# Mutations in a minibinder against an ABM domain-containing protein

The target was an ABM domain-containing protein from Eisenbacteria bacterium.

Target sequence: MLVIVWEFVVKPERSEDFESLYREDGAWAELFRESPGFVSTTLMKDLKLPLRYMVADRWTSEEAFEEFKRSHAERYQALDLRCQRFTERETELGRFDFVH

Starting binder sequence: GVELLADISEEDEEYLKDAVDEAIESDSPADTLEFKLAGNPGAAAAVRAFLSGEIVPDRADYRGRQLFKRFNFIRILLAPRLQ

Folding the sequences together gives this model.
């Protein structure tokens, strides 16, 4: 089970636009659900820094995520570029497996 | 390895950013990109340099990663049409 963790810093006054894309029923989730390897996406807002968010994306495997990116390359890249208009910075913090 | 990121002008980079921003909102992104590149020879030359491997954005920094994403989007949409 793969978890990809992202940090976002959102532009002033663009939080609503950003959230509409990244919430669990938003544009990213809709696109990801086309893949049988997608599990879930979770949007978290920093309690102290109002423009800072964390996103945790869960996939069945890294291979499933990479295959999704290949098979949906145009739509994935277009949505990523659209989302960047609302953010100051996007950082992939890491990729993790669940420890049991 | 060729360090060609510095060879794209700020003006051409901004044009590409604006062209991509317009294309992602259009009904026909590939047609929009083709039209916009036809209007700016410098930007079009930069795209061809990326496609040939002469320009390799430095993905160690944020600006380079963003430029790479824009070039990659253009490649995905236009490479089938260019050859």

All structures and binding effects described here were predicted by computation, and none was measured in a laboratory.

## I76L

Ile76, in binder helix 4, lay against Ala73 and Glu74 of a target helix. Replacing it with leucine gave a large predicted gain in binding, and this design became the parent sequence for further mutations. Leu76 kept the same partners, while binder Glu25 stopped packing against target Arg85. The contacts did not explain the gain, but leucine may have suited the helix better than the β-branched isoleucine.

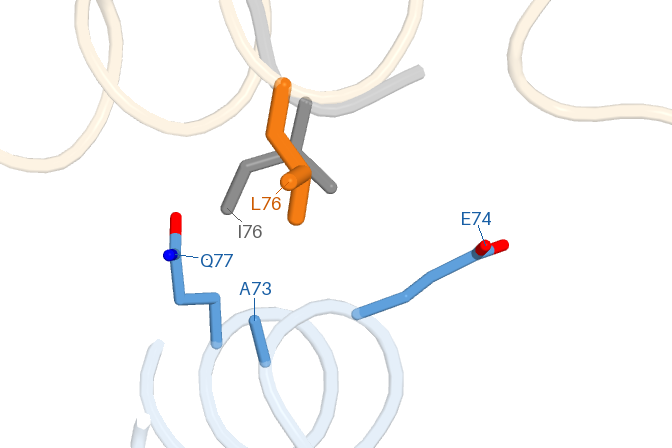
I76L with target Ala73, Glu74 and Gln77, showing the old side chain in gray, the new one in orange and target residues in blue. Dashes in these pictures mark polar contacts in a single prediction; the discussion ignores those that don't recur across predictions.

## N72Y

Asn72, also in binder helix 4, only grazed target Gln77. With tyrosine there, computed binding went down sharply, and the mutation was dropped. The ring rested on Gln77, but binder Leu76 lost contact with target Glu74, suggesting that the added bulk disturbed neighboring packing.

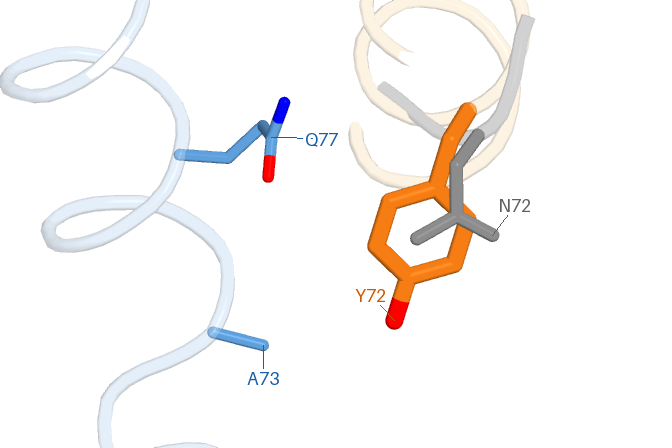
N72Y with target Ala73 and Gln77.

## V20E

Val20, in binder helix 1, made a hydrophobic contact with target Leu81. Glutamate was predicted to weaken binding greatly and was not kept. No reliable complex emerged, probably because a charged group is costly to bury against leucine.

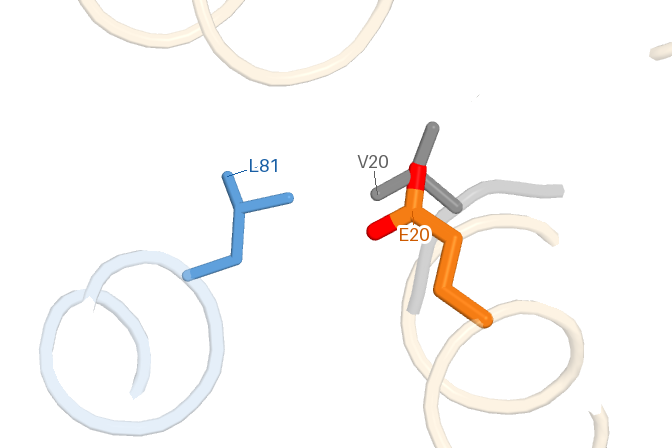
V20E with target Leu81.

## E25R and L76I

Binder Glu25, in helix 1, formed salt bridges with target Arg82 and Arg85, and binder Leu76 contacted target Ala73 and Glu74. The double mutation brought a large predicted loss, leaving the parent sequence in place. The binder's position became uncertain. Arg25 would have faced like charges and Ile76 undid the earlier gain, so either could have contributed.

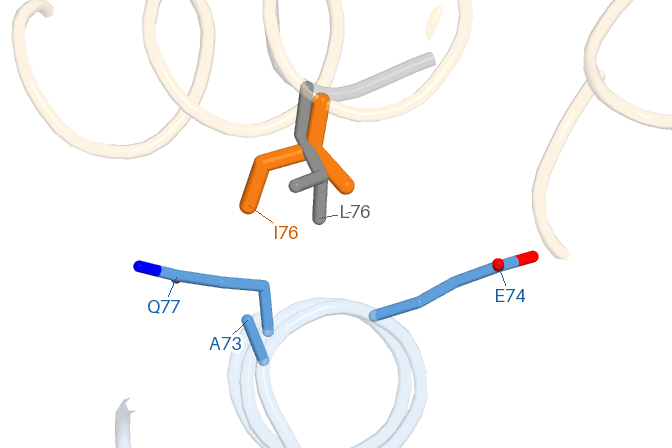
L76I with target Ala73, Glu74 and Gln77.

## I24F

The side chain of binder Ile24 sat against Ala78, Leu81 and Arg82 on the target helix, and its backbone hydrogen-bonded to Arg82. Computed binding fell steeply with phenylalanine, so isoleucine stayed. The design had no dependable placement, perhaps because the rigid ring was too large for this site.

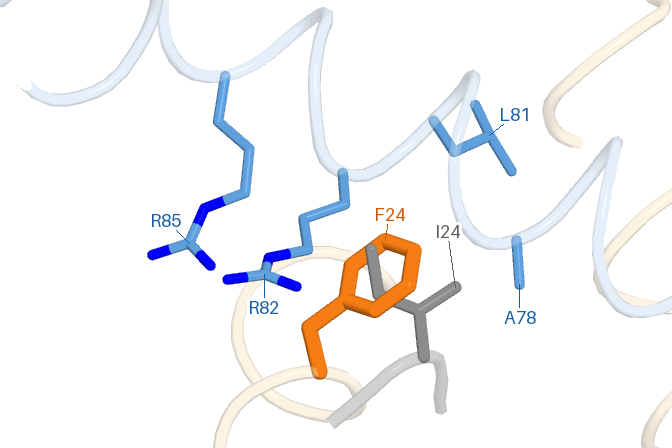
I24F with target Ala78, Leu81, Arg82 and Arg85.

## D21N, Q66R and L76F

Binder Asp21, in helix 1, brushed target Arg85. In helix 4, Gln66 hydrogen-bonded to target Gln84 and Glu90, and Leu76 lay on target Ala73 and Glu74. Together the mutations were predicted to weaken binding, and the design was set aside.

Asn21 packed against Arg85, and Phe76 kept the leucine's partners. Arg66 lay along Gln84, hydrogen-bonded to target Thr87 and formed a salt bridge with Glu90. Binder Lys69 gained packing against target Asp80, but binder Ile24 lost target Leu81. That lost hydrophobic contact may have outweighed the additions, though no single mutation could be blamed.

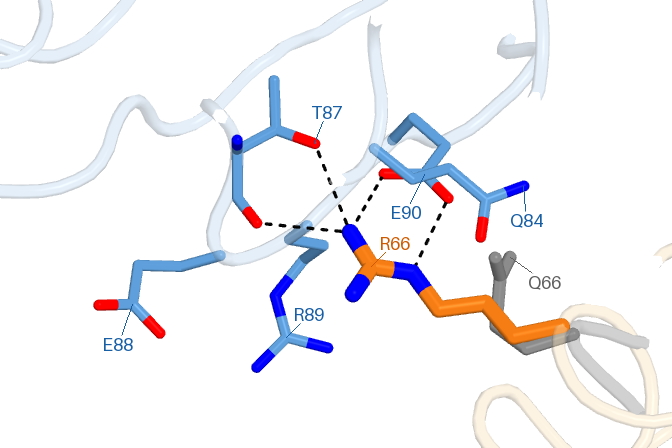
Q66R with target Gln84, Thr87, Glu88, Arg89 and Glu90.

## V20R, I24V and N72R

Binder Val20 and Ile24 both covered target Leu81, with Ile24 also reaching Ala78 and Arg82. Binder Asn72 lay at the edge of target Gln77. A large predicted loss followed these mutations, and none was retained.

The binder adopted a different pose. Arg20 formed a salt bridge with target Glu90 and hydrogen bonds to Gln84 and the backbone of Thr87 and Glu88. Val24 moved onto target Gln84 and Arg85, while Arg72 approached the like charge of the target's own Lys69. The new polar contacts apparently did not make up for the original packing around Leu81.

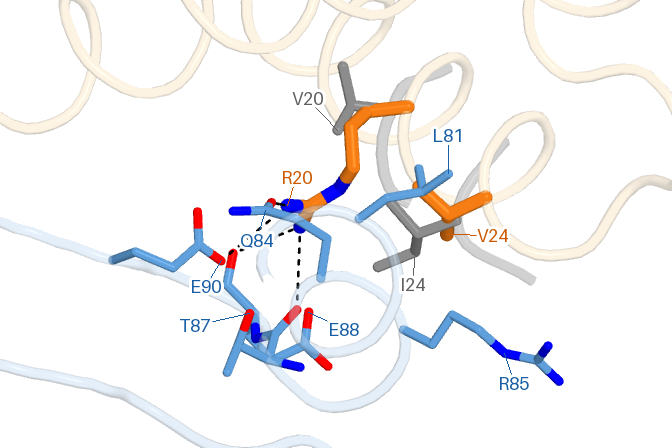
I24V and V20R with target Leu81, Gln84, Arg85, Thr87, Glu88 and Glu90, with the old binder overlaid on the new pose.

## F73I

Phe73, in binder helix 4, spread across target Gln77, Ala78 and Leu81, and its backbone hydrogen-bonded to Gln77. Isoleucine lowered computed binding substantially and was rejected. The complex could not be modelled with confidence, suggesting that the site needed a broad ring and that hydrophobicity alone was insufficient.

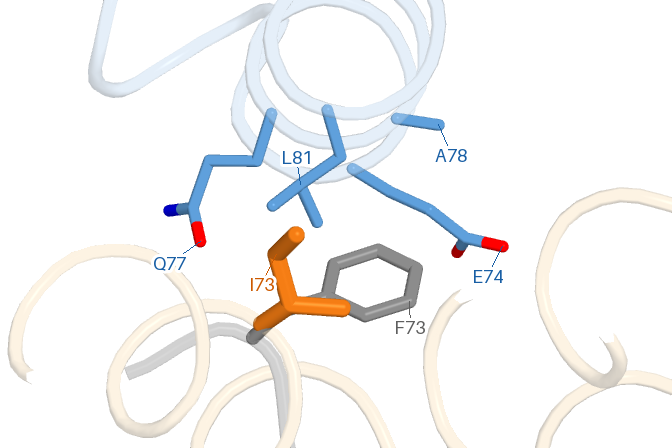
F73I, overlaid on the parent pose, with target Glu74, Gln77, Ala78 and Leu81.

## Y62E

Tyr62, in binder helix 4, rested on Arg89 and Glu90 of a target strand and hydrogen-bonded to Glu90. Glutamate was predicted to strengthen binding, and this design became the parent sequence. Glu62 packed against Arg89, while binder Lys69 gained packing on target Asp80 and a salt bridge with Glu90. A negative charge probably suited the nearby arginine, and removing the ring may have freed Glu90 to pair with the lysine.

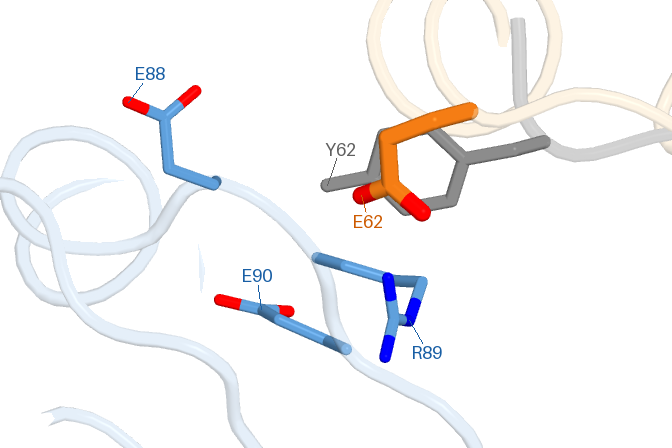
Y62E with target Glu88, Arg89 and Glu90.

## L51I, Q66R and F73Y

Leu51, in binder helix 3, had no consistent contact with the target. Binder Gln66 lay against target Gln84, and Phe73 covered target Gln77, Ala78 and Leu81. Computed binding went up with these mutations, and all were carried into the parent sequence.

Ile51 likewise made no lasting contact, and Tyr73 preserved the phenylalanine's interactions. Arg66 packed on Gln84 and hydrogen-bonded to the side chain of target Thr87, a loop residue, and to the backbone of Gln84, Thr87 and Glu88. Arginine is well suited to donating such bonds, making this network a plausible source of the gain. However, Q66R was never tested alone and had also appeared in a design with a predicted loss.

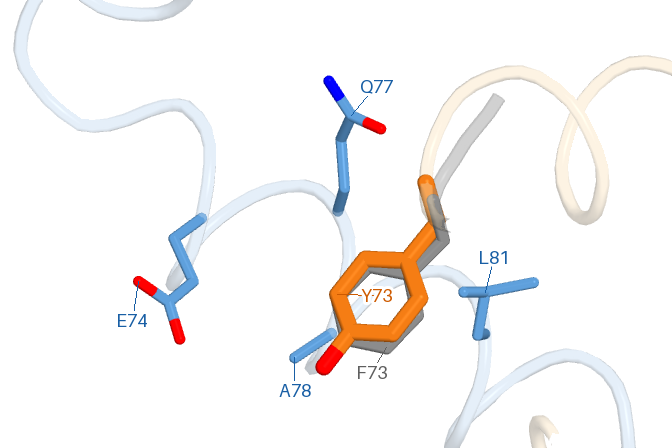
F73Y with target Glu74, Gln77, Ala78 and Leu81.

## K69T

Lys69, in binder helix 4, packed against target Asp80 and formed salt bridges with Asp80 and Glu90. Threonine produced a large predicted loss, so lysine was retained. No credible binding mode remained, presumably because the short, neutral side chain could not link the acidic groups on the target's helix and strand.

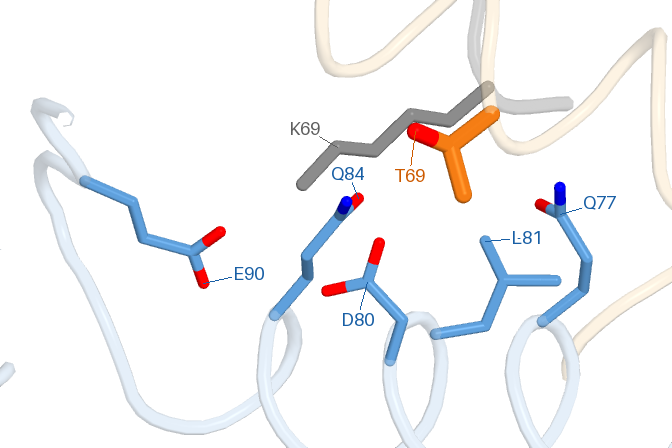
K69T with target Gln77, Asp80, Leu81, Gln84 and Glu90.

## E62R

In the parent sequence, binder Glu62 lay against target Arg89 and now also hydrogen-bonded to the backbone of Glu90. Reversing its charge was predicted to weaken binding severely, and the mutation was discarded. The binder could not be placed reliably, consistent with repulsion between Arg62 and Arg89.

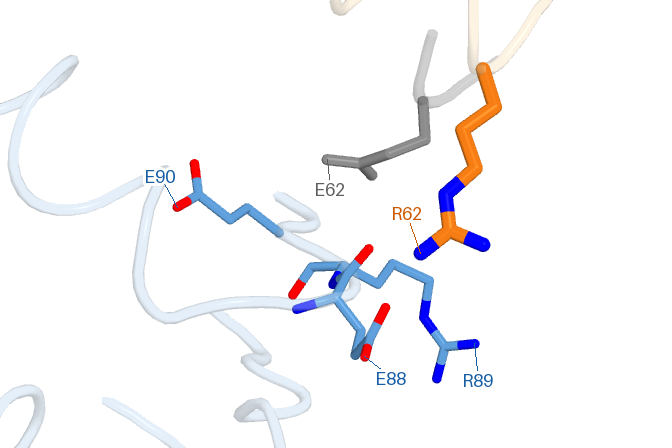
E62R, overlaid on the parent pose, with target Glu88, Arg89 and Glu90.

## E25Y

Binder Glu25 still paired with target Arg82 and Arg85. With tyrosine in its place, computed binding dropped markedly, and the parent sequence stood. The design yielded no trustworthy pose. Tyrosine can stack against arginine, but that seemed a poor substitute for the salt bridges.

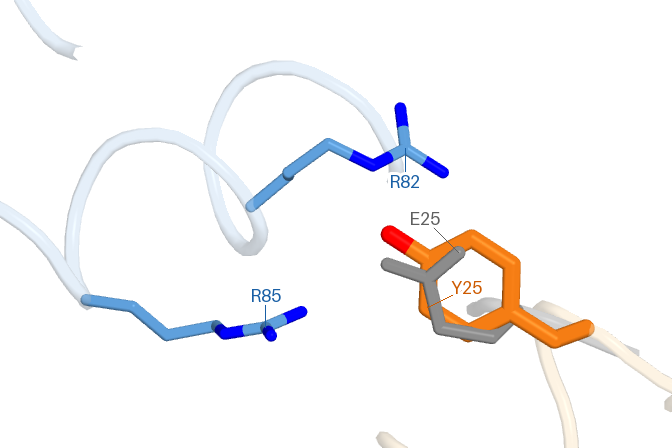
E25Y, overlaid on the parent pose, with target Arg82 and Arg85.

## E62A

Alanine replaced binder Glu62, which had contacted target Arg89 and the Glu90 backbone. The result was a predicted loss, smaller than with arginine, and glutamate stayed. Ala62 hardly reached Arg89, and the salt bridge to Glu90 passed from binder Lys69 to Arg66. Glutamate therefore appeared to contribute through its own length and charge, beyond any room left by removing tyrosine.

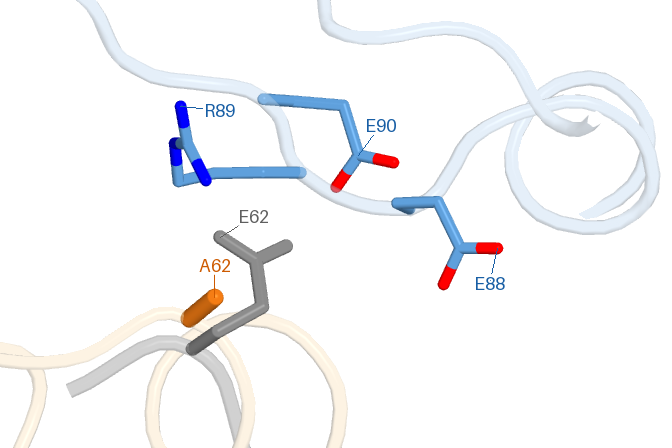
E62A with target Glu88, Arg89 and Glu90.

## I24L, E62D and N72Q

Binder Ile24 engaged target Ala78, Leu81 and Arg82, Glu62 met target Arg89 and Glu90, and Asn72 skimmed target Gln77. Although each mutation was conservative, the combination gave a large predicted loss and was not adopted.

Neither Leu24 nor Asp62 maintained contact with the target, and Gln72 remained marginal. Binder Val20 also lost target Leu81, and Glu25 lost its salt bridge with target Arg82. Altered branching at position 24 or shorter reach at position 62 may have loosened the interface, but the effects were not separated.

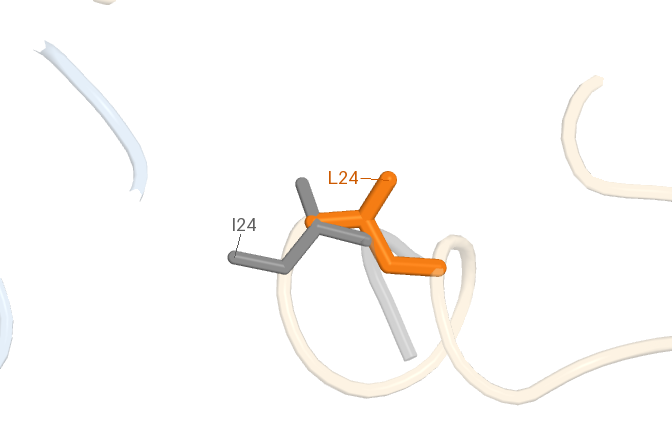
I24L, with the old binder overlaid on the new pose and no target residue near enough to draw.

## P29R

Pro29, in binder helix 2, made only glancing contact with target Glu74. Arginine left computed binding essentially unchanged and was not carried forward. Arg29 formed a salt bridge with Glu74, and binder Tyr73 gained packing and a hydrogen bond there. However, Arg29 also came close to target Arg82, whose like charge may have cancelled the benefit.

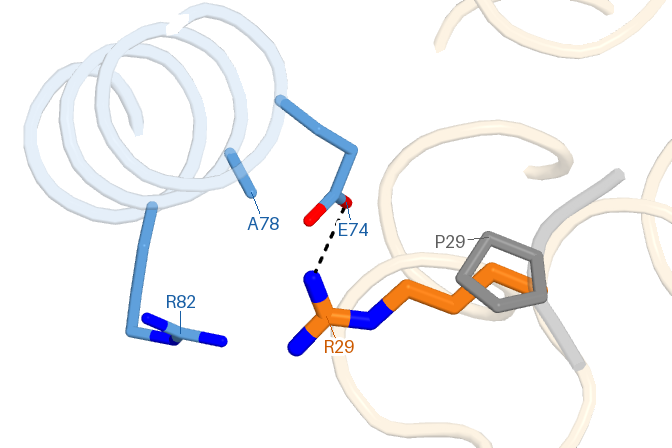
P29R with target Glu74, Ala78 and Arg82.

## Y73Q and L76P

Binder Tyr73 covered target Gln77, Ala78 and Leu81, while Leu76 lay on target Ala73 and Glu74. These mutations were predicted to weaken binding greatly, and neither was kept. No well-defined complex was obtained. Glutamine removed the aromatic surface and proline probably distorted helix 4, either of which could account for the result.

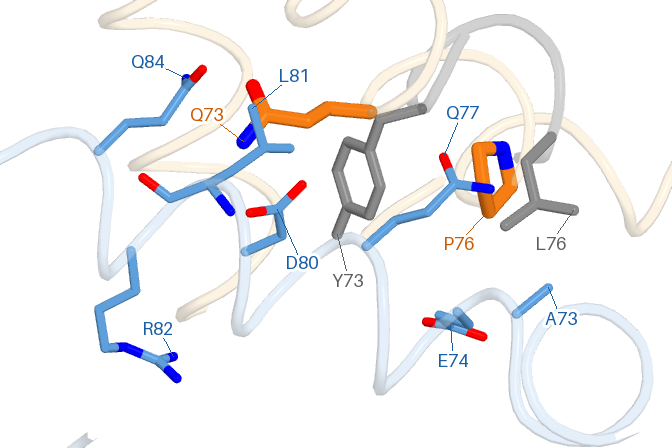
Y73Q and L76P, overlaid on the parent pose, with target residues including Ala73, Glu74, Gln77 and Leu81.

## R65A, Y73R and L76I

Arg65, in binder helix 4, lightly touched target Glu90, while binder Tyr73 and Leu76 packed along the target helix from Ala73 to Leu81. Computed binding went far down, and the parent sequence was again retained. The binder's placement was unresolved. Arg73 would have brought a charge to a largely nonpolar patch, and isoleucine had already been disfavored at position 76, but the share of each mutation remained unknown.

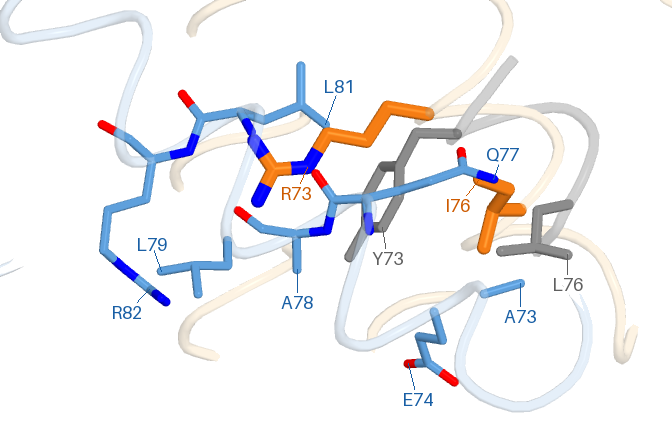
Y73R and L76I, overlaid on the parent pose, with target residues including Ala73, Glu74, Gln77, Ala78 and Leu81.

## V2A and F71L

Neither Val2, in a binder loop, nor Phe71, in binder helix 4, made persistent contact with the target. Changing both gave a predicted gain, and the mutations were kept. Ala2 and Leu71 also lacked lasting target contacts, so the interface offered no explanation. An indirect effect on the binder's fold was possible.

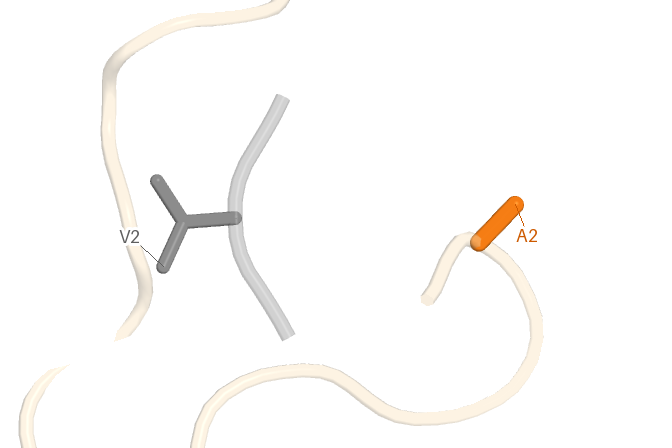
V2A, with the old binder overlaid on the new pose and no target residue near enough to draw.

## Resulting design and target preferences

The best design overall carried V2A, L51I, Y62E, Q66R, F71L, F73Y and I76L. Its interface was modelled with confidence, and it showed a large predicted gain in binding over the starting sequence.

Final binder sequence: GAELLADISEEDEEYLKDAVDEAIESDSPADTLEFKLAGNPGAAAAVRAFISGEIVPDRADERGRRLFKRLNYIRLLLAPRLQ

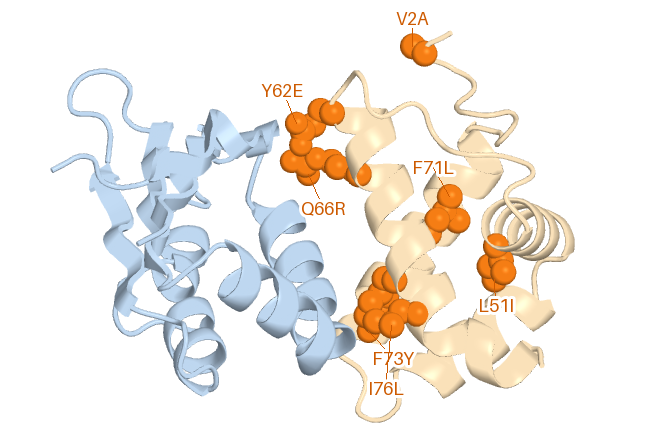
The whole final complex, with the target in pale blue, the binder in pale orange and side chains that differ from the start as orange spheres.

The predictions favored closely fitted hydrophobic side chains around target Leu81 and Ala78: valine at binder position 20, isoleucine at 24, and phenylalanine or tyrosine at 73. Leucine was preferred to isoleucine at position 76, against target Ala73 and Glu74, with binder Leu77 also resting on Glu74.

Around this core, they favored long polar side chains matched to the target. Binder Glu25 paired with target Arg82 and Arg85, and nearby Asp21 packed on Arg85. Binder Glu62 lay against target Arg89, and Lys69 linked target Asp80 and Glu90. Binder Arg66 hydrogen-bonded to the target backbone around Thr87, although its individual benefit was not established.

The predictions disfavored a charge at binder position 20, an aromatic ring at 24 or 72, loss of the ring at 73, and removal or reversal of the charges at 25, 62 and 69. Added contacts alone were a poor guide, since they came with predicted losses when existing packing on the target helix was given up.